The chemical problem at this site was one of mixed character: basic side chains, aromatic rings and small nonpolar groups lay close together across helix, strand and loop, and a binder had to accommodate them all with a single face. The target was a PadR family transcriptional regulator from Saccharomonospora viridis, and the binder was a 78-residue minibinder. All structures and outcomes here were computed, and no affinity was measured.

Target sequence: METSQLLKGVLDLAVLAVLRHEDGYGYDVVRRLRKAGLDEVGDASVYGTLRRLYKAGLLTTYVVASEEGPHRKYYSLNELGRARFVESAKTWRGFAATMERLLGEEL

Starting binder sequence: SSDNYEILKVNELPGNEYIVEVRDRESGDKYIIVLDVDDDGNVEIEYVSKQENPSNWIKVDIDAISIDDAVAIYEEIQ

A model of the two together, with the target as the first chain:
Amino acid sequence: METSQLLKGVLDLAVLAVLRHEDGYGYDVVRRLRKAGLDEVGDASVYGTLRRLYKAGLLTTYVVASEEGPHRKYYSLNELGRARFVESAKTWRGFAATMERLLGEEL
Amino acid sequence: SSDNYEILKVNELPGNEYIVEVRDRESGDKYIIVLDVDDDGNVEIEYVSKQENPSNWIKVDIDAISIDDAVAIYEEIQ
């Protein structure tokens, strides 16, 4: 099973986790996910996830103006987004614990 | 082309989003506009800010920019 298939189930949570620590613009989120070890995450998947979370009312956005570079659209977790993170993280921890029991050893 | 606005800066994002800085040709006021374009080519205004002074931008009602002007701006970007 490829890492990209695992990502399909958890990309929402991963994006929420990144934004929980600090607001970010789209490519910044991509970079932070890759730096955390999700090297196979694609730009289109991250931007699509950001759009989906925004449309679901879990994110707010603002623009930071730049004199010399591009203006950038930042994403921020709102109150509902933080609640979704807590809920999704709890679900993930239960799933991960079950998988660890099924695997039967530390890796 | 947009007769009401001069395009100063454009940043295209994945998913047919555009961050556009424009100047109102009549007032000289500057705006930053985020445009969403759907698969059918319909233009929507997601966000508008207005420059209050050289170092400060404030979010304003999207009605500050008409949809007809937003469409004209998008067409000029193409």
């Amino acid at each position: 099973m490829e890492t990209s298939q695992l990502l399909k189930g958890v990309l929402d949570l991963a994006v929420l986790a990144v934004l929980r620590h600090e607001d970010g613009y789209g490519y910044d989120v991509v970079r932070r996910l890759r730096k955390a070890g999700l090297d196979e995450v694609g730009d289109a998947s991250v931007y699509g996830t950001l759009r989906r979370l925004y449309k679901a009312g879990l994110l707010t956005t603002y623009v930071v103006a730049s004199e010399e570079g591009p203006h950038r659209k930042y994403y921020s977790l709102n109150e509902l987004g933080r609640a979704r993170f807590v809920e999704s993280a709890k679900t993930w921890r239960g799933f991960a614990a079950t998988m660890e029991r099924l695997l039967g050893e530390e890796l | 082309s947009s007769d009401n606005y001069e395009i100063l800066k454009v940043n295209e994002l994945p998913g047919n989003e555009y961050i556009v800085e424009v100047r109102d040709r009549e007032s000289g006021d500057k705006y930053i506009i985020v445009l969403d374009v759907d698969d059918d080519g319909n233009v929507e205004i997601e966000y508008v800010s207005k420059q209050e002074n050289p170092s400060n931008w404030i979010k304003v009602d999207i009605d500050a920019i008409s949809i007809d002007d937003a469409v004209a701006i998008y067409e000029e970007i193409q």

The binder met the target mainly through its strands. Every change below was made to the binder, and each variant was built from and compared with the current lead, initially the starting design.

K9→Y/I32→S was predicted to be severely damaging. In the binder's first strand, K9 had hydrogen-bonded to the backbone of target S66 and G69 and rested against target H71. In the third strand, I32 had covered target V63, A65 and H71. The variant could not be placed reliably, perhaps because it gave up both an amine donor and nonpolar bulk.

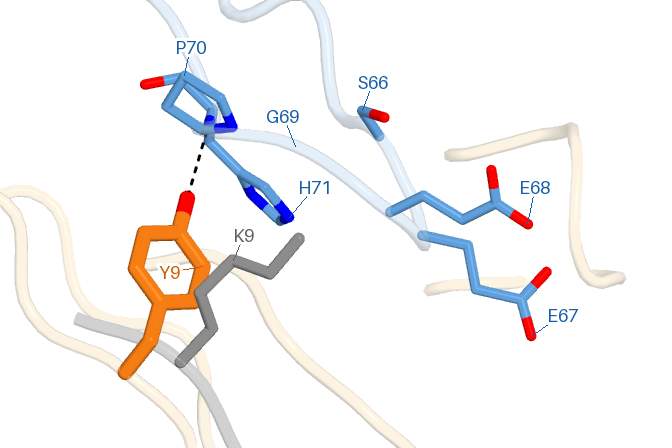
K9→Y near target loop residues S66 to H71, with the old side chain gray, the new one orange and the target's residues blue. These views use one predicted model apiece and draw its polar contacts as dashes; the text goes by what most predictions agree on, which may be fewer bonds.

P14→H/E17→R gave a far poorer predicted binder. Loop residue P14 had leaned on target Y47, and E17, in the second strand, had formed salt bridges with target R51 and K73. No dependable complex emerged, although repulsion between the new arginine and those basic residues was a plausible cause.

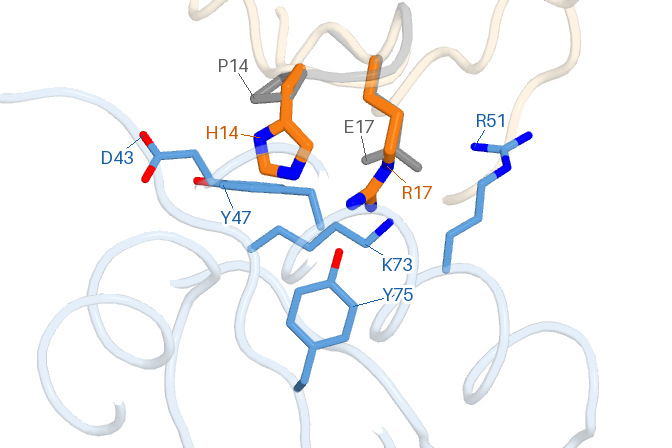
P14→H/E17→R laid onto the earlier design's pose, near target Y47, R51 and K73.

With G15→W/W57→L, predicted binding was weaker. Loop residue G15 had only grazed target R51, whereas tryptophan lay against target Y47, G48 and R51. In the fifth strand, leucine kept W57's contact with target A65 and added target V63. These broader contacts did not explain the decline.

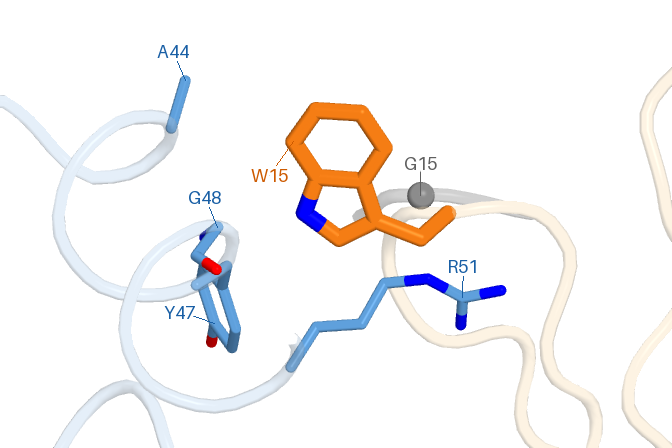
G15→W beside target Y47, G48 and R51.

E21→M/I32→V weakened predicted binding sharply. E21, in the second strand, had both hydrogen-bonded to and pressed against target H71. Methionine offered no comparable polar group, and valine shortened the neighboring nonpolar side chain. Either might have mattered, but the model gave no trustworthy arrangement to inspect.

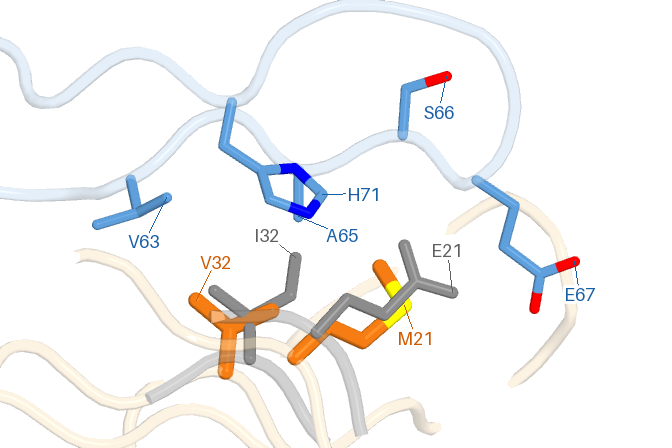
E21→M/I32→V near target V63, A65 and H71.

N11→R/Y47→F was predicted to be damaging. Arginine preserved first-strand N11's contact with target P70 and its hydrogen bond to the target H71 backbone, but brought a positive charge close to target R72. In the binder's fourth strand, phenylalanine retained the tyrosine's contact with target V63 and added target Y62. Charge repulsion seemed the likelier cost, though the missing hydroxyl could not be excluded.

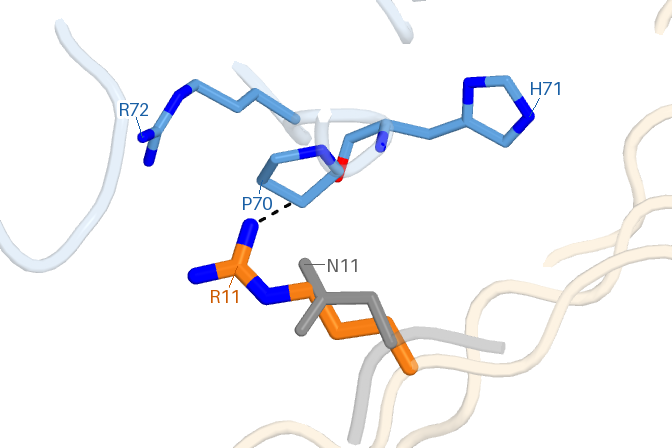
N11→R beside target P70, H71 and R72.

K9→R/W57→M made a poorer predicted binder. Arginine kept the hydrogen bonds to the backbone of target S66 and G69 but no longer lay against target H71, and methionine scarcely reached target A65. Thinner packing at both places may have outweighed new contacts from binder V34 to target K73 and binder Y47 to target Y62.

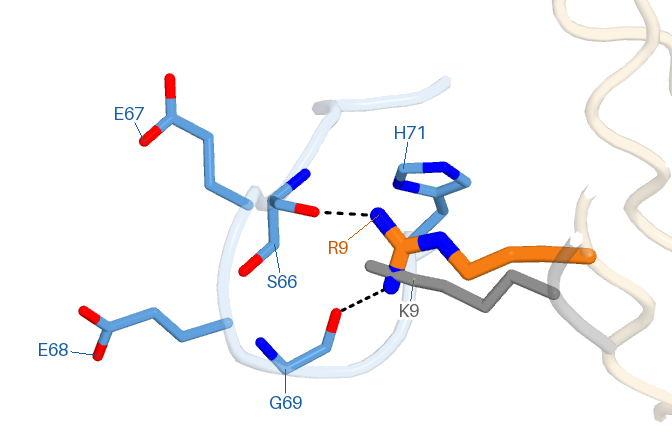
K9→R beside target S66, G69 and H71.

For L13→K/I19→L, predicted binding was much weaker. L13, in the first strand, had no consistent target contact, while I19, in the second, had nestled against target H71, R72 and K73. The variant's position was unresolved. Leucine branches differently and favors strands less than isoleucine, and lysine added positive charge near a basic surface, so both changes were suspect.

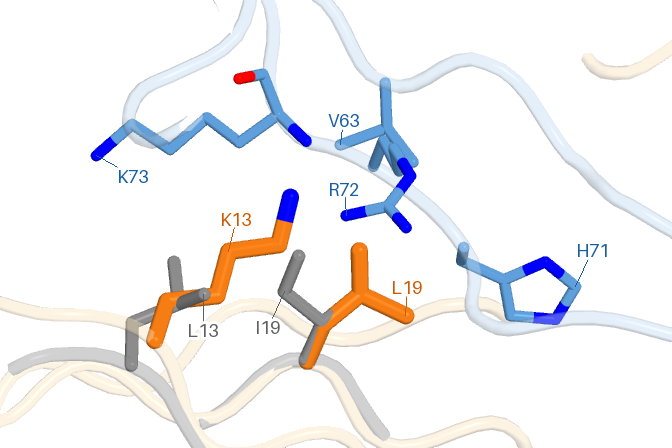
L13→K/I19→L laid onto the earlier design's pose, near target H71, R72 and K73.

K9→M/N11→Y was predicted to be damaging. Methionine lost the lysine's backbone hydrogen bonds and only brushed target H71. Tyrosine stayed against target P70 but dropped the hydrogen bond to the target H71 backbone, and binder E21 stopped packing against that histidine. The loop appeared to have lost polar partners without gaining packing in return.

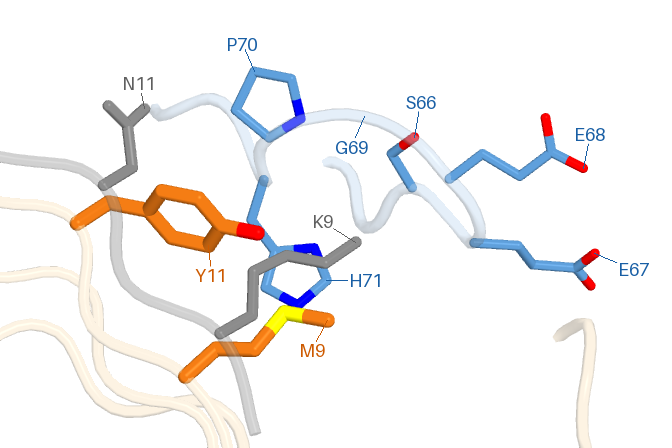
K9→M/N11→Y along target residues S66 to H71.

K9→F/W57→F also lowered predicted binding. F9 traded the lysine's hydrogen bonds and target H71 contact for a contact with target P70, which binder N11 then lost. F57 still met target A65, suggesting that the cost lay nearer position 9, although the changes were not tested apart.

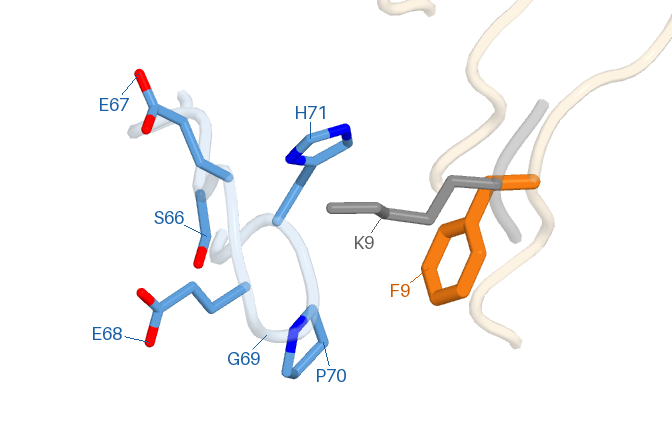
K9→F beside target S66, G69, P70 and H71.

E46→I/Y47→S produced a much poorer predicted binder. These fourth-strand neighbors had supplied a salt bridge to target K73 and a ring against target V63. Isoleucine merely skimmed target Y54, and serine hardly reached target V63. Losing charge pairing and nonpolar cover together probably accounted for the drop.

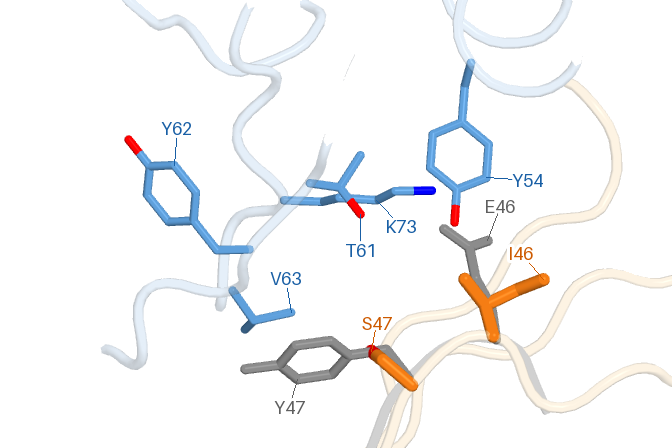
E46→I/Y47→S near target Y54, V63 and K73.

P14→T/I32→V was predicted to be strongly damaging. Threonine still touched target Y47, as proline had, but valine kept only target V63 and lost target A65 and H71. Every variant that shortened I32 fared very badly in the predictions, suggesting that its reach mattered, though each carried another change.

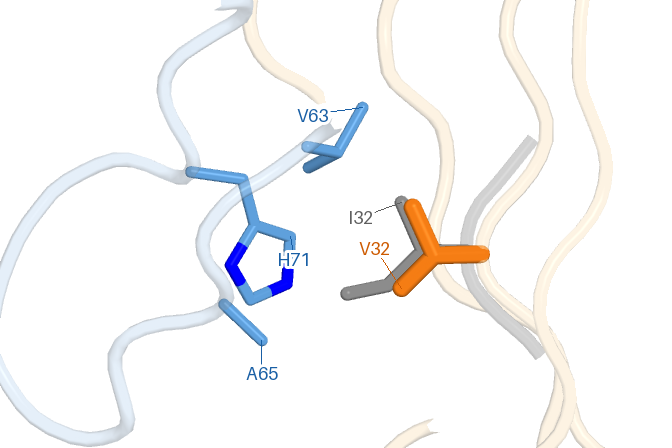
I32→V beside target V63, A65 and H71.

Under L13→K/Y47→F, predicted binding fell steeply, and no credible complex was found. Binder L13 had made no lasting contact, and binder Y47 had lain on target V63. Since F47 had kept that contact in an earlier variant, and both variants with K13 lacked a reliable placement, suspicion fell on the lysine.

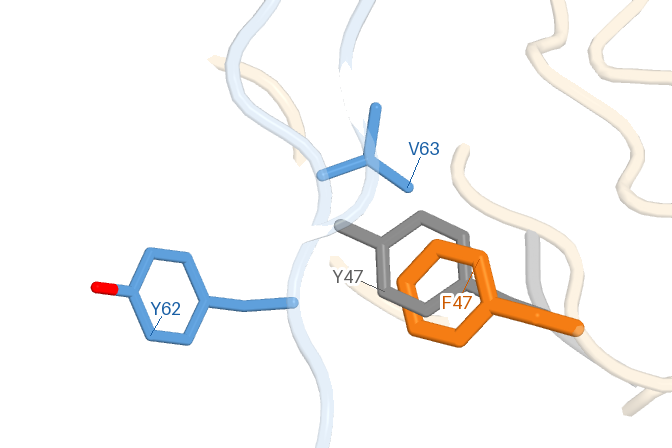
Binder Y47→F beside target Y62 and V63.

E17→Q/I62→T was predicted to be advantageous and became the current lead. Glutamine replaced the salt bridges to target R51 and K73 with a hydrogen bond to K73, while binder loop position 62 stayed clear of the target. Binder E46 gained a hydrogen bond to target T61 and binder Y47 reached target Y62, although N11 left target P70. A neutral amide may have suited a lysine already paired with E46, but neither change could be credited alone.

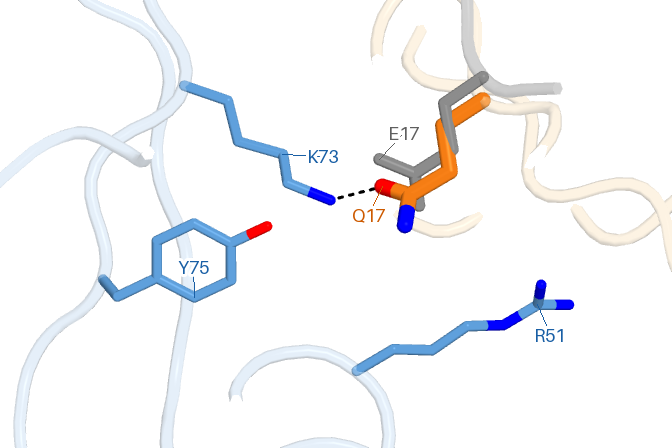
E17→Q beside target R51, K73 and Y75.

Q17→R/Y47→G was a far poorer predicted binder than this lead. Q17 had hydrogen-bonded to target K73, and binder Y47 had covered target Y62 and V63 and hydrogen-bonded to the V63 backbone. No convincing placement remained. Arginine presumably faced repulsion again, while glycine removed the ring and could have loosened the strand.

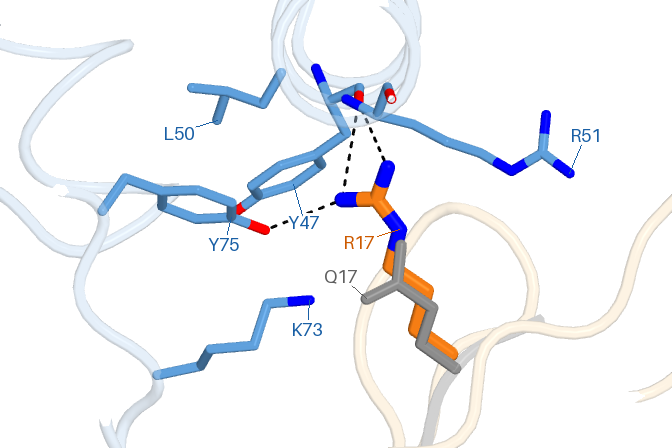
Q17→R near target R51, K73 and Y75.

I19→M/Y47→R was predicted to be very damaging, and the binder's orientation was left uncertain. The changes replaced the branched side chain against target H71, R72 and K73 and the ring against target Y62 and V63. Long, flexible substitutes, one of them cationic, may have fitted these surfaces poorly.

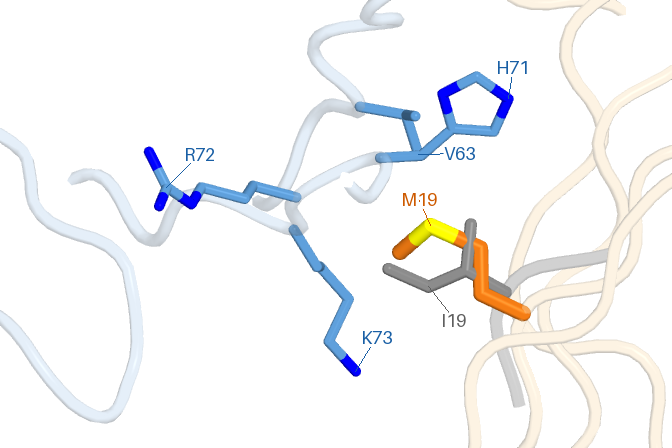
I19→M beside target V63, H71, R72 and K73.

With N11→F/S55→G, predicted binding was stronger, and both changes passed into the current lead. Phenylalanine exchanged the hydrogen bond to the target H71 backbone for packing on target P70 and H71. Binder loop position 55, previously out of contact, now grazed target E67, while K9 lost its contacts with target G69 and H71. A ring against proline and histidine was a plausible gain. The earlier tyrosine had reached only P70, but its different companion change prevented a clean comparison.

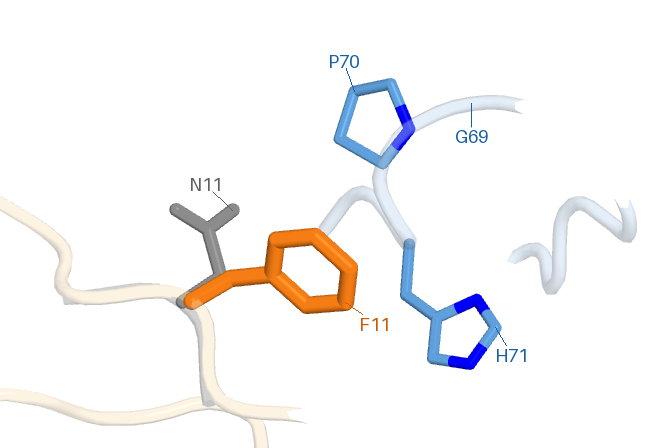
N11→F beside target G69, P70 and H71.

E12→P/L13→I gave a better predicted binder and was carried forward as the current lead. First-strand position 12 remained away from the target. L13 by then touched target K73, and isoleucine kept that contact while adding target Y47. The wider nonpolar contact may have helped, as might proline's restriction of the backbone.

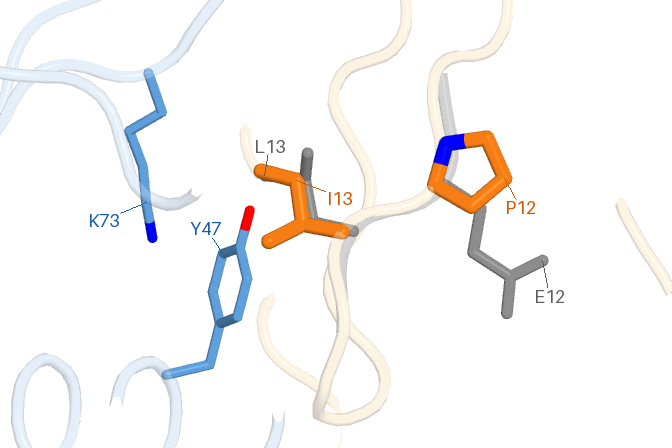
E12→P/L13→I near target Y47 and K73.

I19→T/Y47→A weakened predicted binding and was not kept. Threonine stayed against target H71 and hydrogen-bonded to its backbone, but lost target R72 and K73. Alanine gave up target Y62 and V63, and binder F11 and V34 lost target H71 and K73, respectively. K9 regained its loop contacts, which apparently could not offset the lost packing.

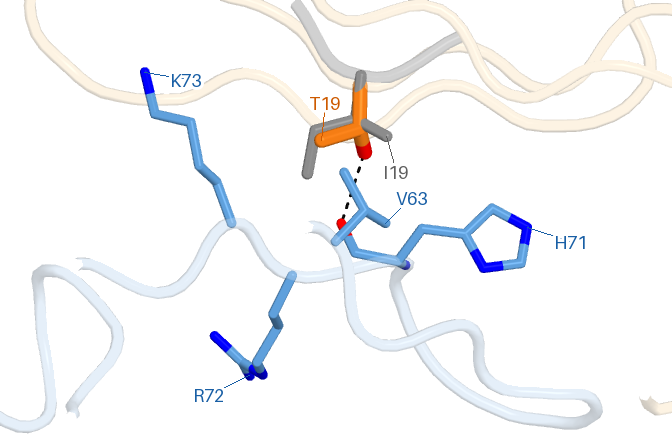
I19→T beside target V63, H71, R72 and K73.

The best design overall combined N11→F/E12→P/L13→I/E17→Q/S55→G/I62→T. It was a far better predicted binder than the start, with a confidently modelled interface.

Final binder sequence: SSDNYEILKVFPIPGNQYIVEVRDRESGDKYIIVLDVDDDGNVEIEYVSKQENPGNWIKVDTDAISIDDAVAIYEEIQ

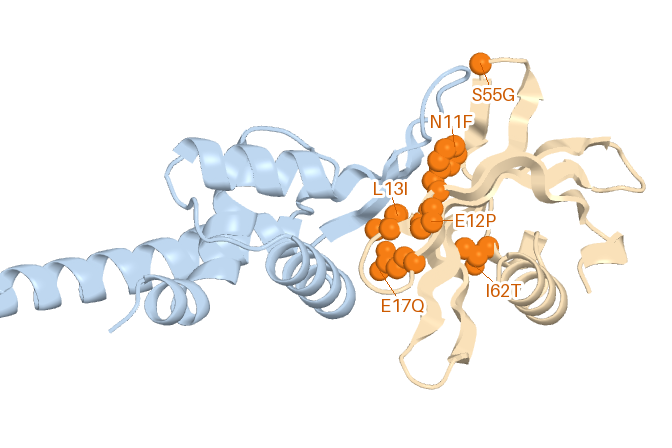
The whole final complex, with the target pale blue, the binder pale orange and side chains that differ from the start as orange spheres.

Although paired changes left individual contributions uncertain, the predictions favored a nonpolar center on the binder. Phenylalanine at 11 covered target P70 and H71, isoleucines at 13 and 19 flanked target K73, and isoleucine at 32 spanned target V63, A65 and H71. Binder V34 added to the packing on target K73, while binder P14, Y47 and W57 met target Y47, Y62/V63 and A65, respectively.

Around that center, the predictions favored neutral or acidic polar partners: binder Q17 and E46 for target K73, E21 for target H71, D36 for target R51 and K55, and E44 for target K55. They argued against new positive charge at binder positions 11, 13 and 17, against replacing I19, and against smaller side chains at 32 and 47. No replacement of K9 came with a predicted gain, though it made no steady contact in the final model. Extra contacts alone did not guarantee stronger predicted binding.